# Redesigning a nanobody against fibronectin binding protein A

The target, fibronectin binding protein A from Bacillota (possibly one domain of it): MILVGKNNKQNDYLTNKLARNQELWFHVKDLPGSHVVIQSTEPDETSIQEAAMIAAYYSKARLSGSVPVDATLVKNVKKPNGSKPGYVIYDNQTTYFTTPDEDTVLKLREA

The starting nanobody, numbered sequentially along its chain: QVQLQESGGGLVQAGGSLRLSCAAAGRTNTIAYIGWFRQAPGKEREFVGTMLPVIQRTYYADSVKGRFIISRDNAKNTVYLQMNSLKPEDTAVYYCAANLRLSRRPESYQYWGQGTQVTVSS

Structure prediction before any mutation:
Amino acid sequence: MILVGKNNKQNDYLTNKLARNQELWFHVKDLPGSHVVIQSTEPDETSIQEAAMIAAYYSKARLSGSVPVDATLVKNVKKPNGSKPGYVIYDNQTTYFTTPDEDTVLKLREA
Amino acid sequence: QVQLQESGGGLVQAGGSLRLSCAAAGRTNTIAYIGWFRQAPGKEREFVGTMLPVIQRTYYADSVKGRFIISRDNAKNTVYLQMNSLKPEDTAVYYCAANLRLSRRPESYQYWGQGTQVTVSS
């Protein structure tokens, strides 16, 4: 199951309340975008590719042909004290380059 | 670009242990898999083991499972291969290799070190 926050409050809830420490978290690099989490501690390579593409699609870089998406474990994602909902800092990320594909995102939305 | 440099090879008696290091430099945060291959004289290069750093998942060839352990020091951008219970058939040049794609196929590894010799004697 791939979960997507669609606004600052959903991003905050997904990342800081719902997601578990060993789950994989995705966000577009250096631009506004959704938080994306794979609800599994053993995701397959296909799920990782799909989650990265989804994060690129739900971001300010949606129309770009090659979007850098950061991935890290939820335990590496922190909300600084006093920060606005949905704001986080993170480390230990790997950056994947992906191309948003609306048809694929719509097909995955049914799951 | 990614650059890899192995170290730690040498001569060791059967039953002994040796730890190899692979220092990574360049755009290391784009590495999807980093791992180890080996090539004995007159044989094809073979897969030893690899790591998917983002979730620290490791995969090993059957011939080394339970004896070899891959670990990573994120602060130093260094991956290790701890080789225990070494056998003469483990004698080979060991290569560190990096793959930027989410594929475990051996042909997907694009960046390679120069290799380090491991010799296991009786």

All structures and changes in binding below come from computation, not from measurement.

## Y33F/R57K/L102T/S103L

If we introduce Y33F/R57K/L102T/S103L into the nanobody, does predicted binding go down? Yes, it drops, and the starting sequence remains the parent, meaning the best design so far.

In the parent, Tyr33 hydrogen-bonds to target Glu45, which Ser103 also grazes. Binder Arg57 bonds to the backbone of target Pro43, and Leu102 rests on the target's Ile48, Gln49 and Tyr96. The variant cannot be placed reliably, so the missing tyrosine hydroxyl and the smaller side chain at 102 are only suspects.

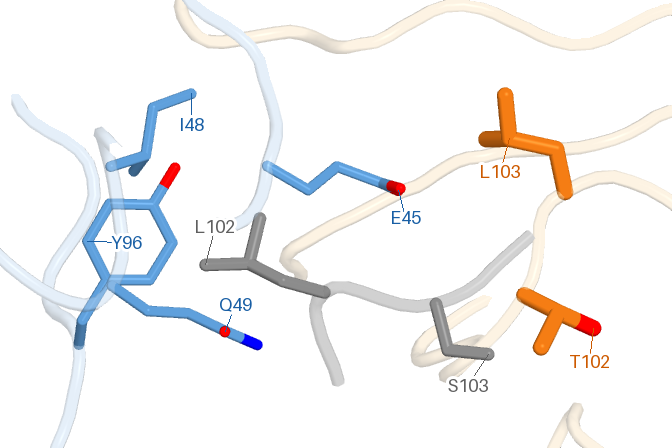
L102T/S103L laid onto the parent's pose, with old side chains gray, new ones orange, and target Glu45, Ile48, Gln49 and Tyr96 blue. Throughout, dashed lines are the polar contacts of just the one model drawn; only those that persist from model to model count as bonds in the text.

## Y33F/I55V/L102K/S103D

Which word fits the predicted binding of Y33F/I55V/L102K/S103D: stronger or weaker? Weaker.

Binder position 33 again loses its hydroxyl, and valine shortens Ile55, which lies against target Leu24 and Pro43. Lys102 would bring charge to a largely nonpolar contact, while Asp103 would sit near the like-charged target Glu45. Any of these could hurt, but no dependable complex emerges to tell them apart.

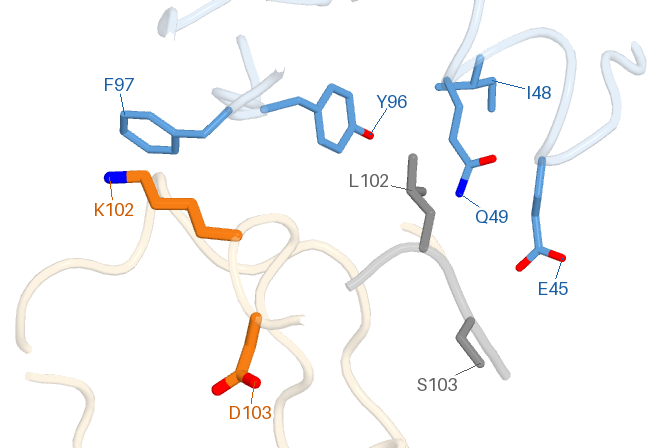
L102K/S103D overlaid on the parent's pose beside target Glu45, Ile48, Gln49 and Tyr96.

## N29L/A32S/V54Y/S103T

True or false: N29L/A32S/V54Y/S103T is predicted to outperform the parent in binding. False, it is expected to underperform.

The parent's Asn29 pairs backbone to backbone with target Thr95, and its Ala32 meets target Tyr96. Binder Val54 nestles among the target's Leu24, Ala71 and Thr94. Tyrosine may be too bulky for that spot, though the variant's position is uncertain and the other replacements could contribute.

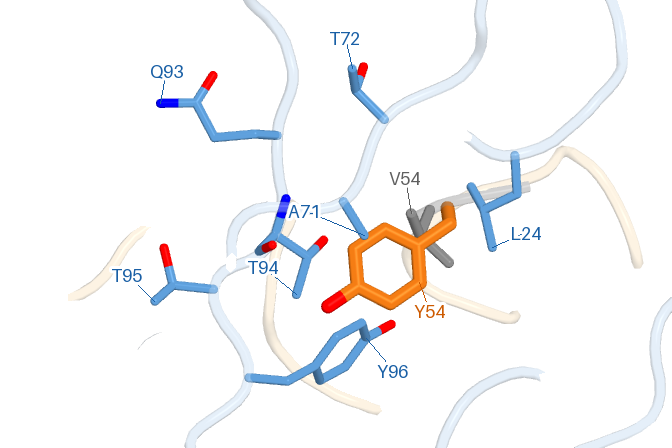
V54Y superimposed on the parent's pose among target Leu24, Ala71, Thr94 and Tyr96.

## T30I/L102I

Does T30I/L102I give the target a stronger predicted partner than the parent? Yes, a stronger one, and this design becomes the parent.

Binder Ile102 keeps leucine's contacts with target Ile48, Gln49 and Tyr96, adding packing against Glu45 and a hydrogen bond from its own backbone to Gln49. Branching nearer the backbone may suit this helix surface. Binder Ile30, like the threonine before it, only skims target Thr95 and Phe97, and now Thr94 too. The contacts point toward position 102, but neither replacement is tested alone.

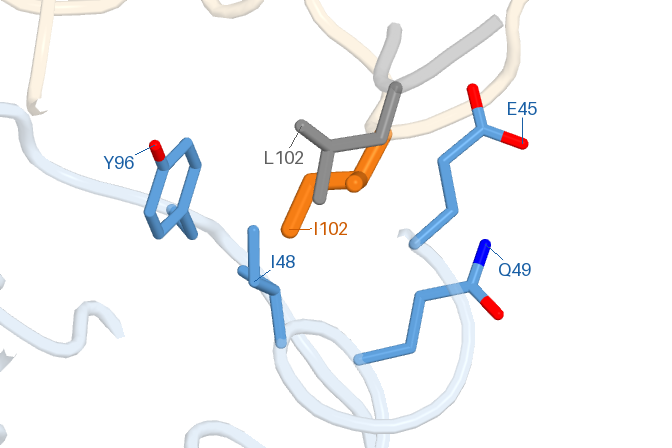
L102I against target Glu45, Ile48, Gln49 and Tyr96.

## R27S/N29H/V54L/R104F

Does modelled binding fall with R27S/N29H/V54L/R104F? Yes, it falls sharply.

The parent's Arg104 forms a salt bridge with target Glu45, which phenylalanine cannot do. The design also alters binder Asn29, now bonded to target Thr95 through both side chain and backbone, enlarges Val54, and removes Arg27 from its faint contact with target Phe97. With no trustworthy pose, the cause stays open.

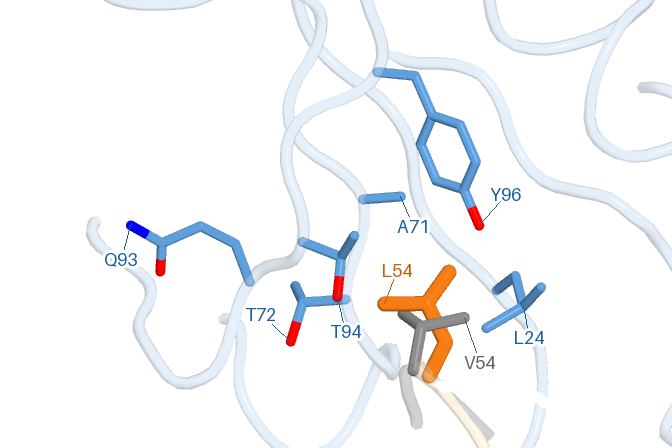
V54L near target Leu24, Ala71, Thr94 and Tyr96.

## Y33N/S103V

Is Y33N/S103V predicted to bind more strongly or more weakly? Much more weakly.

In the parent, Ser103 hardly reaches target Glu45, whereas Tyr33 both leans on it and hydrogen-bonds to it. Asparagine can donate hydrogen bonds too, but is probably too short to stand in for tyrosine. Val103 might also disturb the CDR3 loop; the variant's contacts are unresolved.

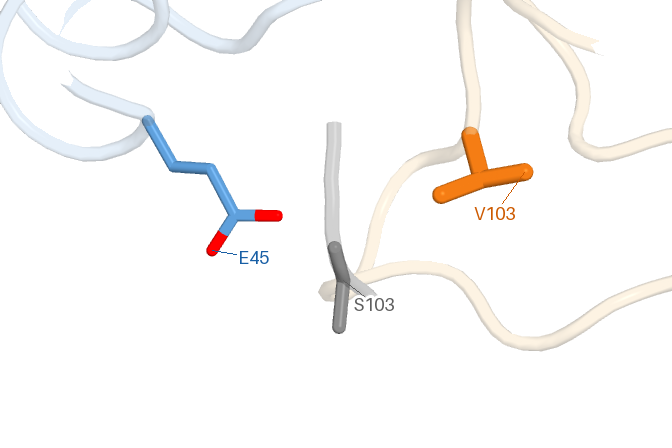
S103V placed on the parent's pose next to target Glu45.

## R27F/R57I

True or false: the predictions put R27F/R57I ahead of the parent. False, they put it far behind.

Binder Arg27 only brushes target Phe97, but Arg57 lies along target Glu42 and hydrogen-bonds to the backbone of Pro43. Isoleucine has neither arginine's reach nor its donor groups. That is a plausible explanation, although the variant finds no convincing placement and Phe27 may share the blame.

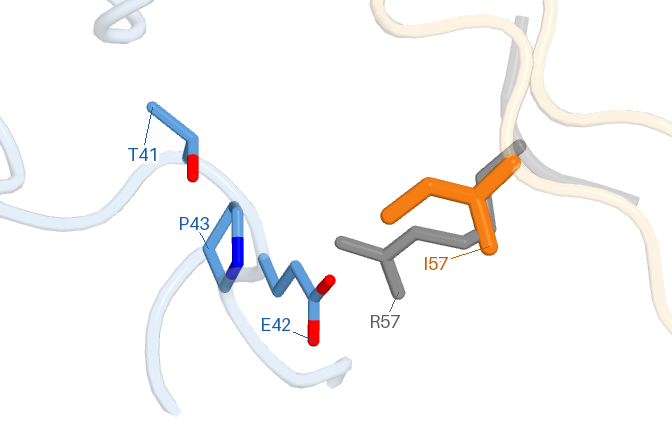
R57I overlaid on the parent's pose by target Thr41, Glu42 and Pro43.

## I30L/L52W/I55V/R57Y

Would I30L/L52W/I55V/R57Y offer the target a stronger partner? No, it is predicted to be a far weaker one.

Binder Arg57 is again taken from the target's Glu42 and Pro43, and Ile55 is trimmed. The parent's Ile30 and Leu52 make only glancing contacts, the latter with target Ile48 and Tyr96. A light contact need not mean there is room for tryptophan, but the modelled complex is too uncertain to establish crowding.

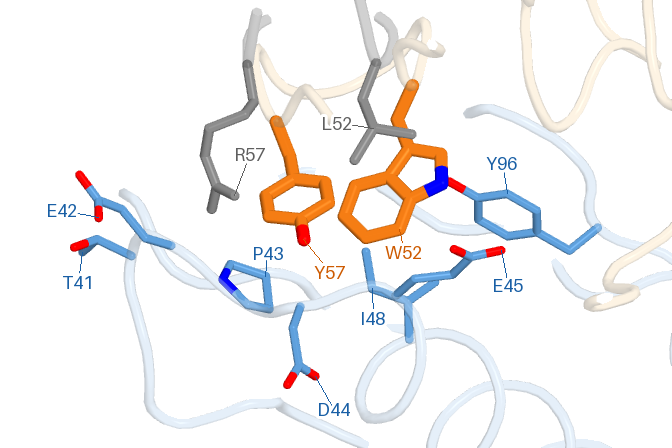
L52W/R57Y with target Glu42, Pro43, Ile48 and Tyr96.

## A32G/L52I/R57H/I102F

If we make A32G/L52I/R57H/I102F, does computed binding decline? Yes, steeply.

Glycine removes the methyl group that binder Ala32 sets against target Tyr96, and histidine is shorter than Arg57. Phenylalanine puts a broad ring where binder Ile102 fits the target helix, while the replacement at 52 alters a marginal contact. Lost packing and added bulk may both matter, but no reliable structure confirms either.

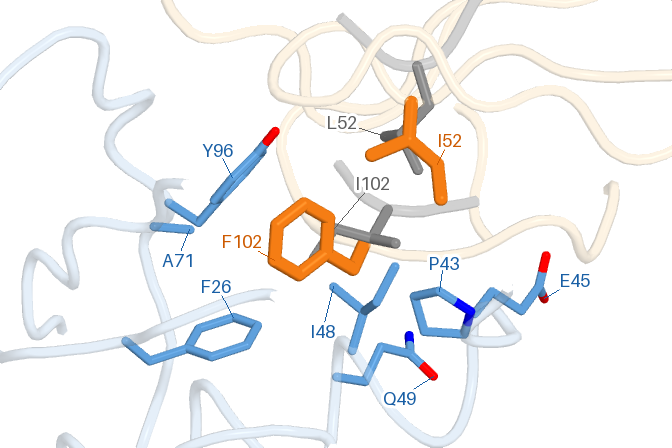
L52I/I102F near target Glu45, Ile48, Gln49 and Tyr96.

## I30V/V54I/I55V/R104F

Pick the word for the expected binding of I30V/V54I/I55V/R104F: stronger or weaker? Weaker, by a wide margin.

The swaps between valine and isoleucine look mild, yet they reshape binder positions 54 and 55, which both press on target Leu24. R104F also removes the positive charge that pairs with target Glu45. The variant has no clear binding arrangement, and the effects cannot be separated.

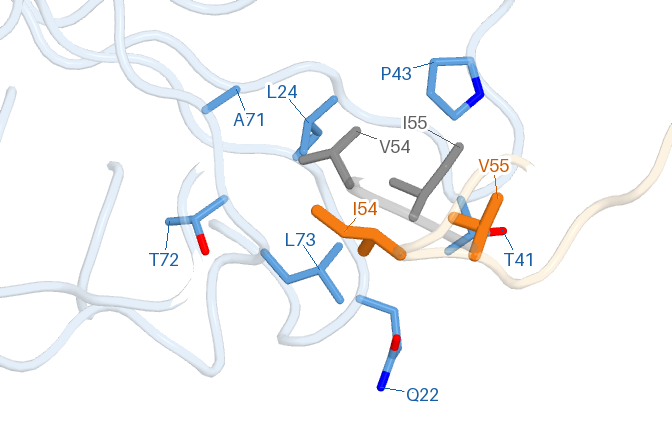
V54I/I55V set on the parent's pose near target Leu24, Pro43, Ala71 and Leu73.

## I55M

True or false: I55M is expected to bind better than the parent. True, and Met55 is carried forward.

Binder Ile55 contacts target Leu24 and Pro43. Methionine keeps both and also reaches the target's Thr41 and Leu73. As the only replacement, it earns the credit. Its longer, flexible, unbranched side chain probably covers this mostly nonpolar patch more fully.

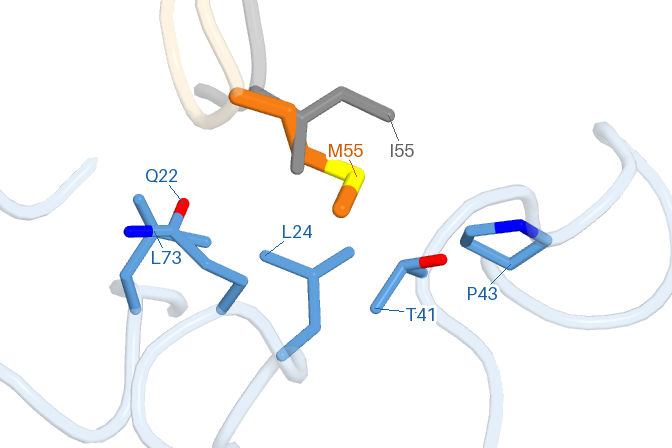
I55M among target Leu24, Thr41, Pro43 and Leu73.

## I30V/V54A/R57I/R104M

Does the target gain a stronger predicted partner in I30V/V54A/R57I/R104M? No, a much weaker one.

In this parent, Val54 touches target Leu24, Ala71, Thr72 and Thr94, a space alanine would probably underfill. Replacing binder Arg57 and Arg104 removes positive charge beside target Glu42 and Glu45, while Val30 shortens a peripheral side chain. These are inferences from the parent, since the variant's placement is unsettled.

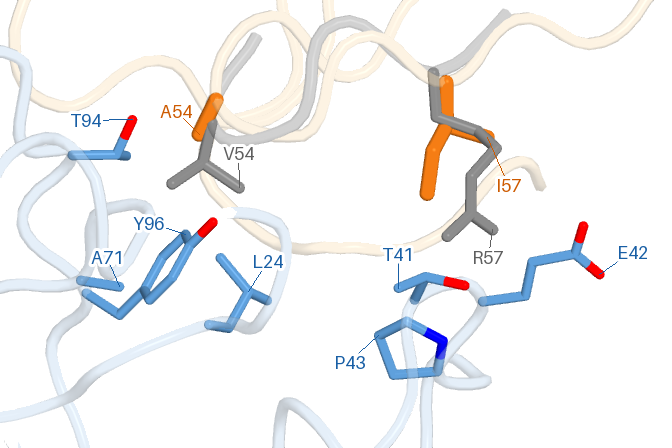
V54A/R57I laid over the parent's pose with target Leu24, Glu42, Pro43 and Ala71.

## Y33H/M55F

With Y33H/M55F in place, does predicted binding go down? Yes, a long way.

Histidine may not span the distance over which binder Tyr33 hydrogen-bonds to target Glu45. Phenylalanine keeps binder position 55 nonpolar, but its rigid ring may not follow methionine's path between target Leu24, Pro43 and Leu73. There is no credible pose to check either idea against.

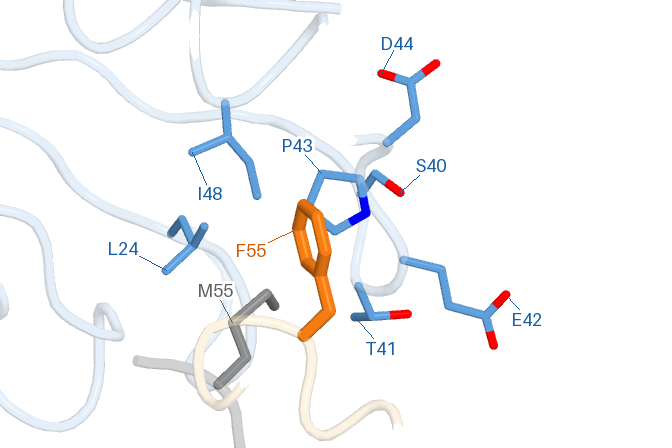
M55F superimposed on the parent's pose near target Leu24, Thr41 and Pro43.

## R27P/P53T/Q56S/N99T

Stronger or weaker: how does R27P/P53T/Q56S/N99T bind in the prediction? Far stronger, and all four replacements pass into the new parent.

None of the replaced residues holds a consistent target contact beforehand. Afterward, binder Thr53 hydrogen-bonds to target Thr94, something proline's side chain cannot do, and binder Tyr33 regains its packing against target Glu45. Pro27, Ser56 and Thr99 in the binder make no lasting contact. The new bond may help, as may altered loop shapes from removing one proline and adding another, but no replacement is isolated.

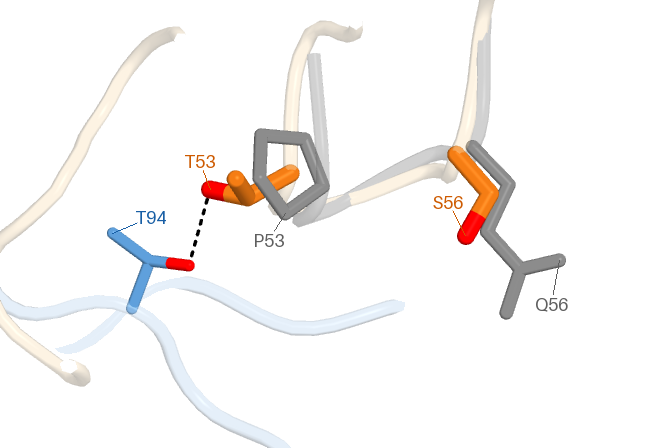
P53T/Q56S with target Thr94.

## V54L

True or false: V54L alone would beat the parent in modelled binding. False, it would fall far short.

Binder Leu54 still meets target Leu24 and Ala71, but trades valine's contact with Thr94 for Thr72 and Tyr96. Its neighbors suffer too: Thr53 loses its hydrogen bond to target Thr94, and Met55 leaves target Leu73. One extra carbon and a different branch point seem enough to unsettle this stretch of CDR2.

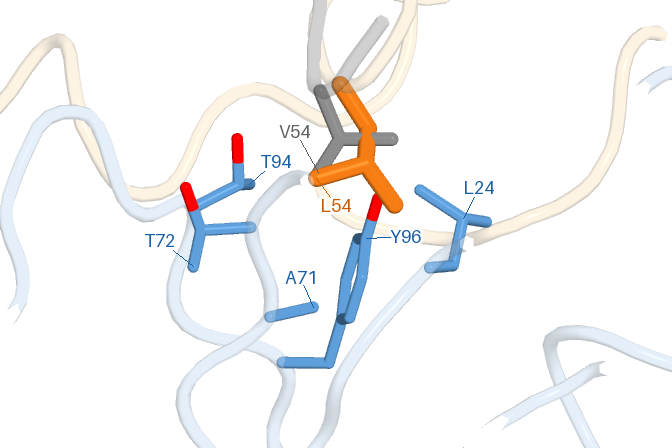
V54L among target Leu24, Ala71, Thr72, Thr94 and Tyr96.

## N29R/Y33N/T53I/I102V

Could N29R/Y33N/T53I/I102V give the target a stronger partner than the parent? No, the prediction is for a far weaker one.

The parent's Asn29, Tyr33 and Thr53 hydrogen-bond to target Thr95, Glu45 and Thr94, respectively. All three change here, and valine shortens binder Ile102 against the target helix. Several polar contacts may fail together, though the variant's pose is too doubtful to say.

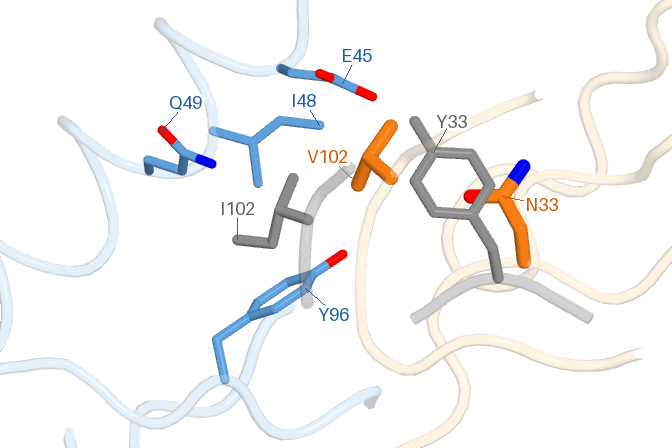
Y33N/I102V beside target Glu45, Ile48, Gln49 and Tyr96.

## N29D/V54L/M55T/S108L

If we introduce N29D/V54L/M55T/S108L, is binding expected to drop? Yes, heavily.

Binder Asp29 keeps the backbone pairing with target Thr95 but loses asparagine's additional hydrogen bond. Leu54 again exchanges target Thr94 for Thr72 and Tyr96, and Thr55 retains target Leu24 while giving up Pro43 and Leu73. Binder Arg57, though unchanged, lets go of target Glu42 and Pro43. Position 108 has no stable contact before or after. V54L is very costly alone, so the others' share is unknown.

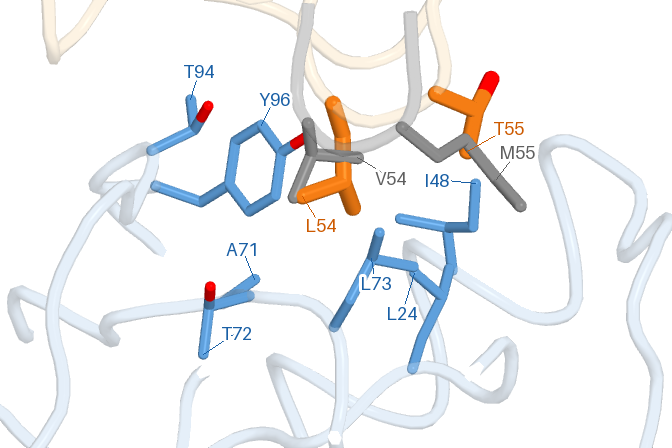
V54L/M55T with target Leu24, Ala71, Leu73, Thr94 and Tyr96.

## What this target wants from a binder

The best design carries R27P/T30I/P53T/I55M/Q56S/N99T/L102I and is predicted to bind far better than the start.

Its sequence: QVQLQESGGGLVQAGGSLRLSCAAAGPTNIIAYIGWFRQAPGKEREFVGTMLTVMSRTYYADSVKGRFIISRDNAKNTVYLQMNSLKPEDTAVYYCAATLRISRRPESYQYWGQGTQVTVSS

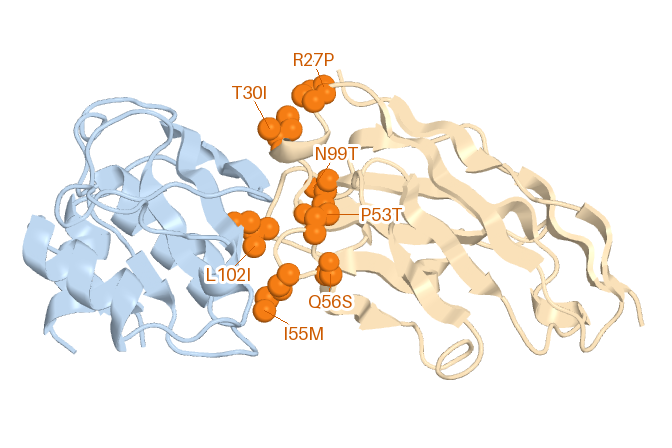
The whole final complex, with the target pale blue, the binder pale orange and side chains that differ from the start as orange spheres.

At the target helix, the predictions favor a long hydrogen-bond donor and a positive charge for Glu45, supplied by binder Tyr33 and Arg104. Beside them, a branched nonpolar Ile102 fits against target Glu45, Ile48, Gln49 and Tyr96.

In CDR2, they favor a small polar Thr53 for target Thr94, a compact Val54 against target Leu24 and Ala71, and a flexible Met55 across target Leu24, Pro43 and Leu73. The long Arg57 reaches the target loop at Glu42 and Pro43. Elsewhere, binder Asn29 bonds to target Thr95, the small Ala32 sits on target Tyr96, and framework Lys76 bonds to target Asn92.

The clearest evidence comes from single replacements: prefer methionine to isoleucine at 55, and avoid leucine at 54. The predictions also discourage replacing Tyr33, Arg57 or Arg104, though those replacements are only ever seen alongside others.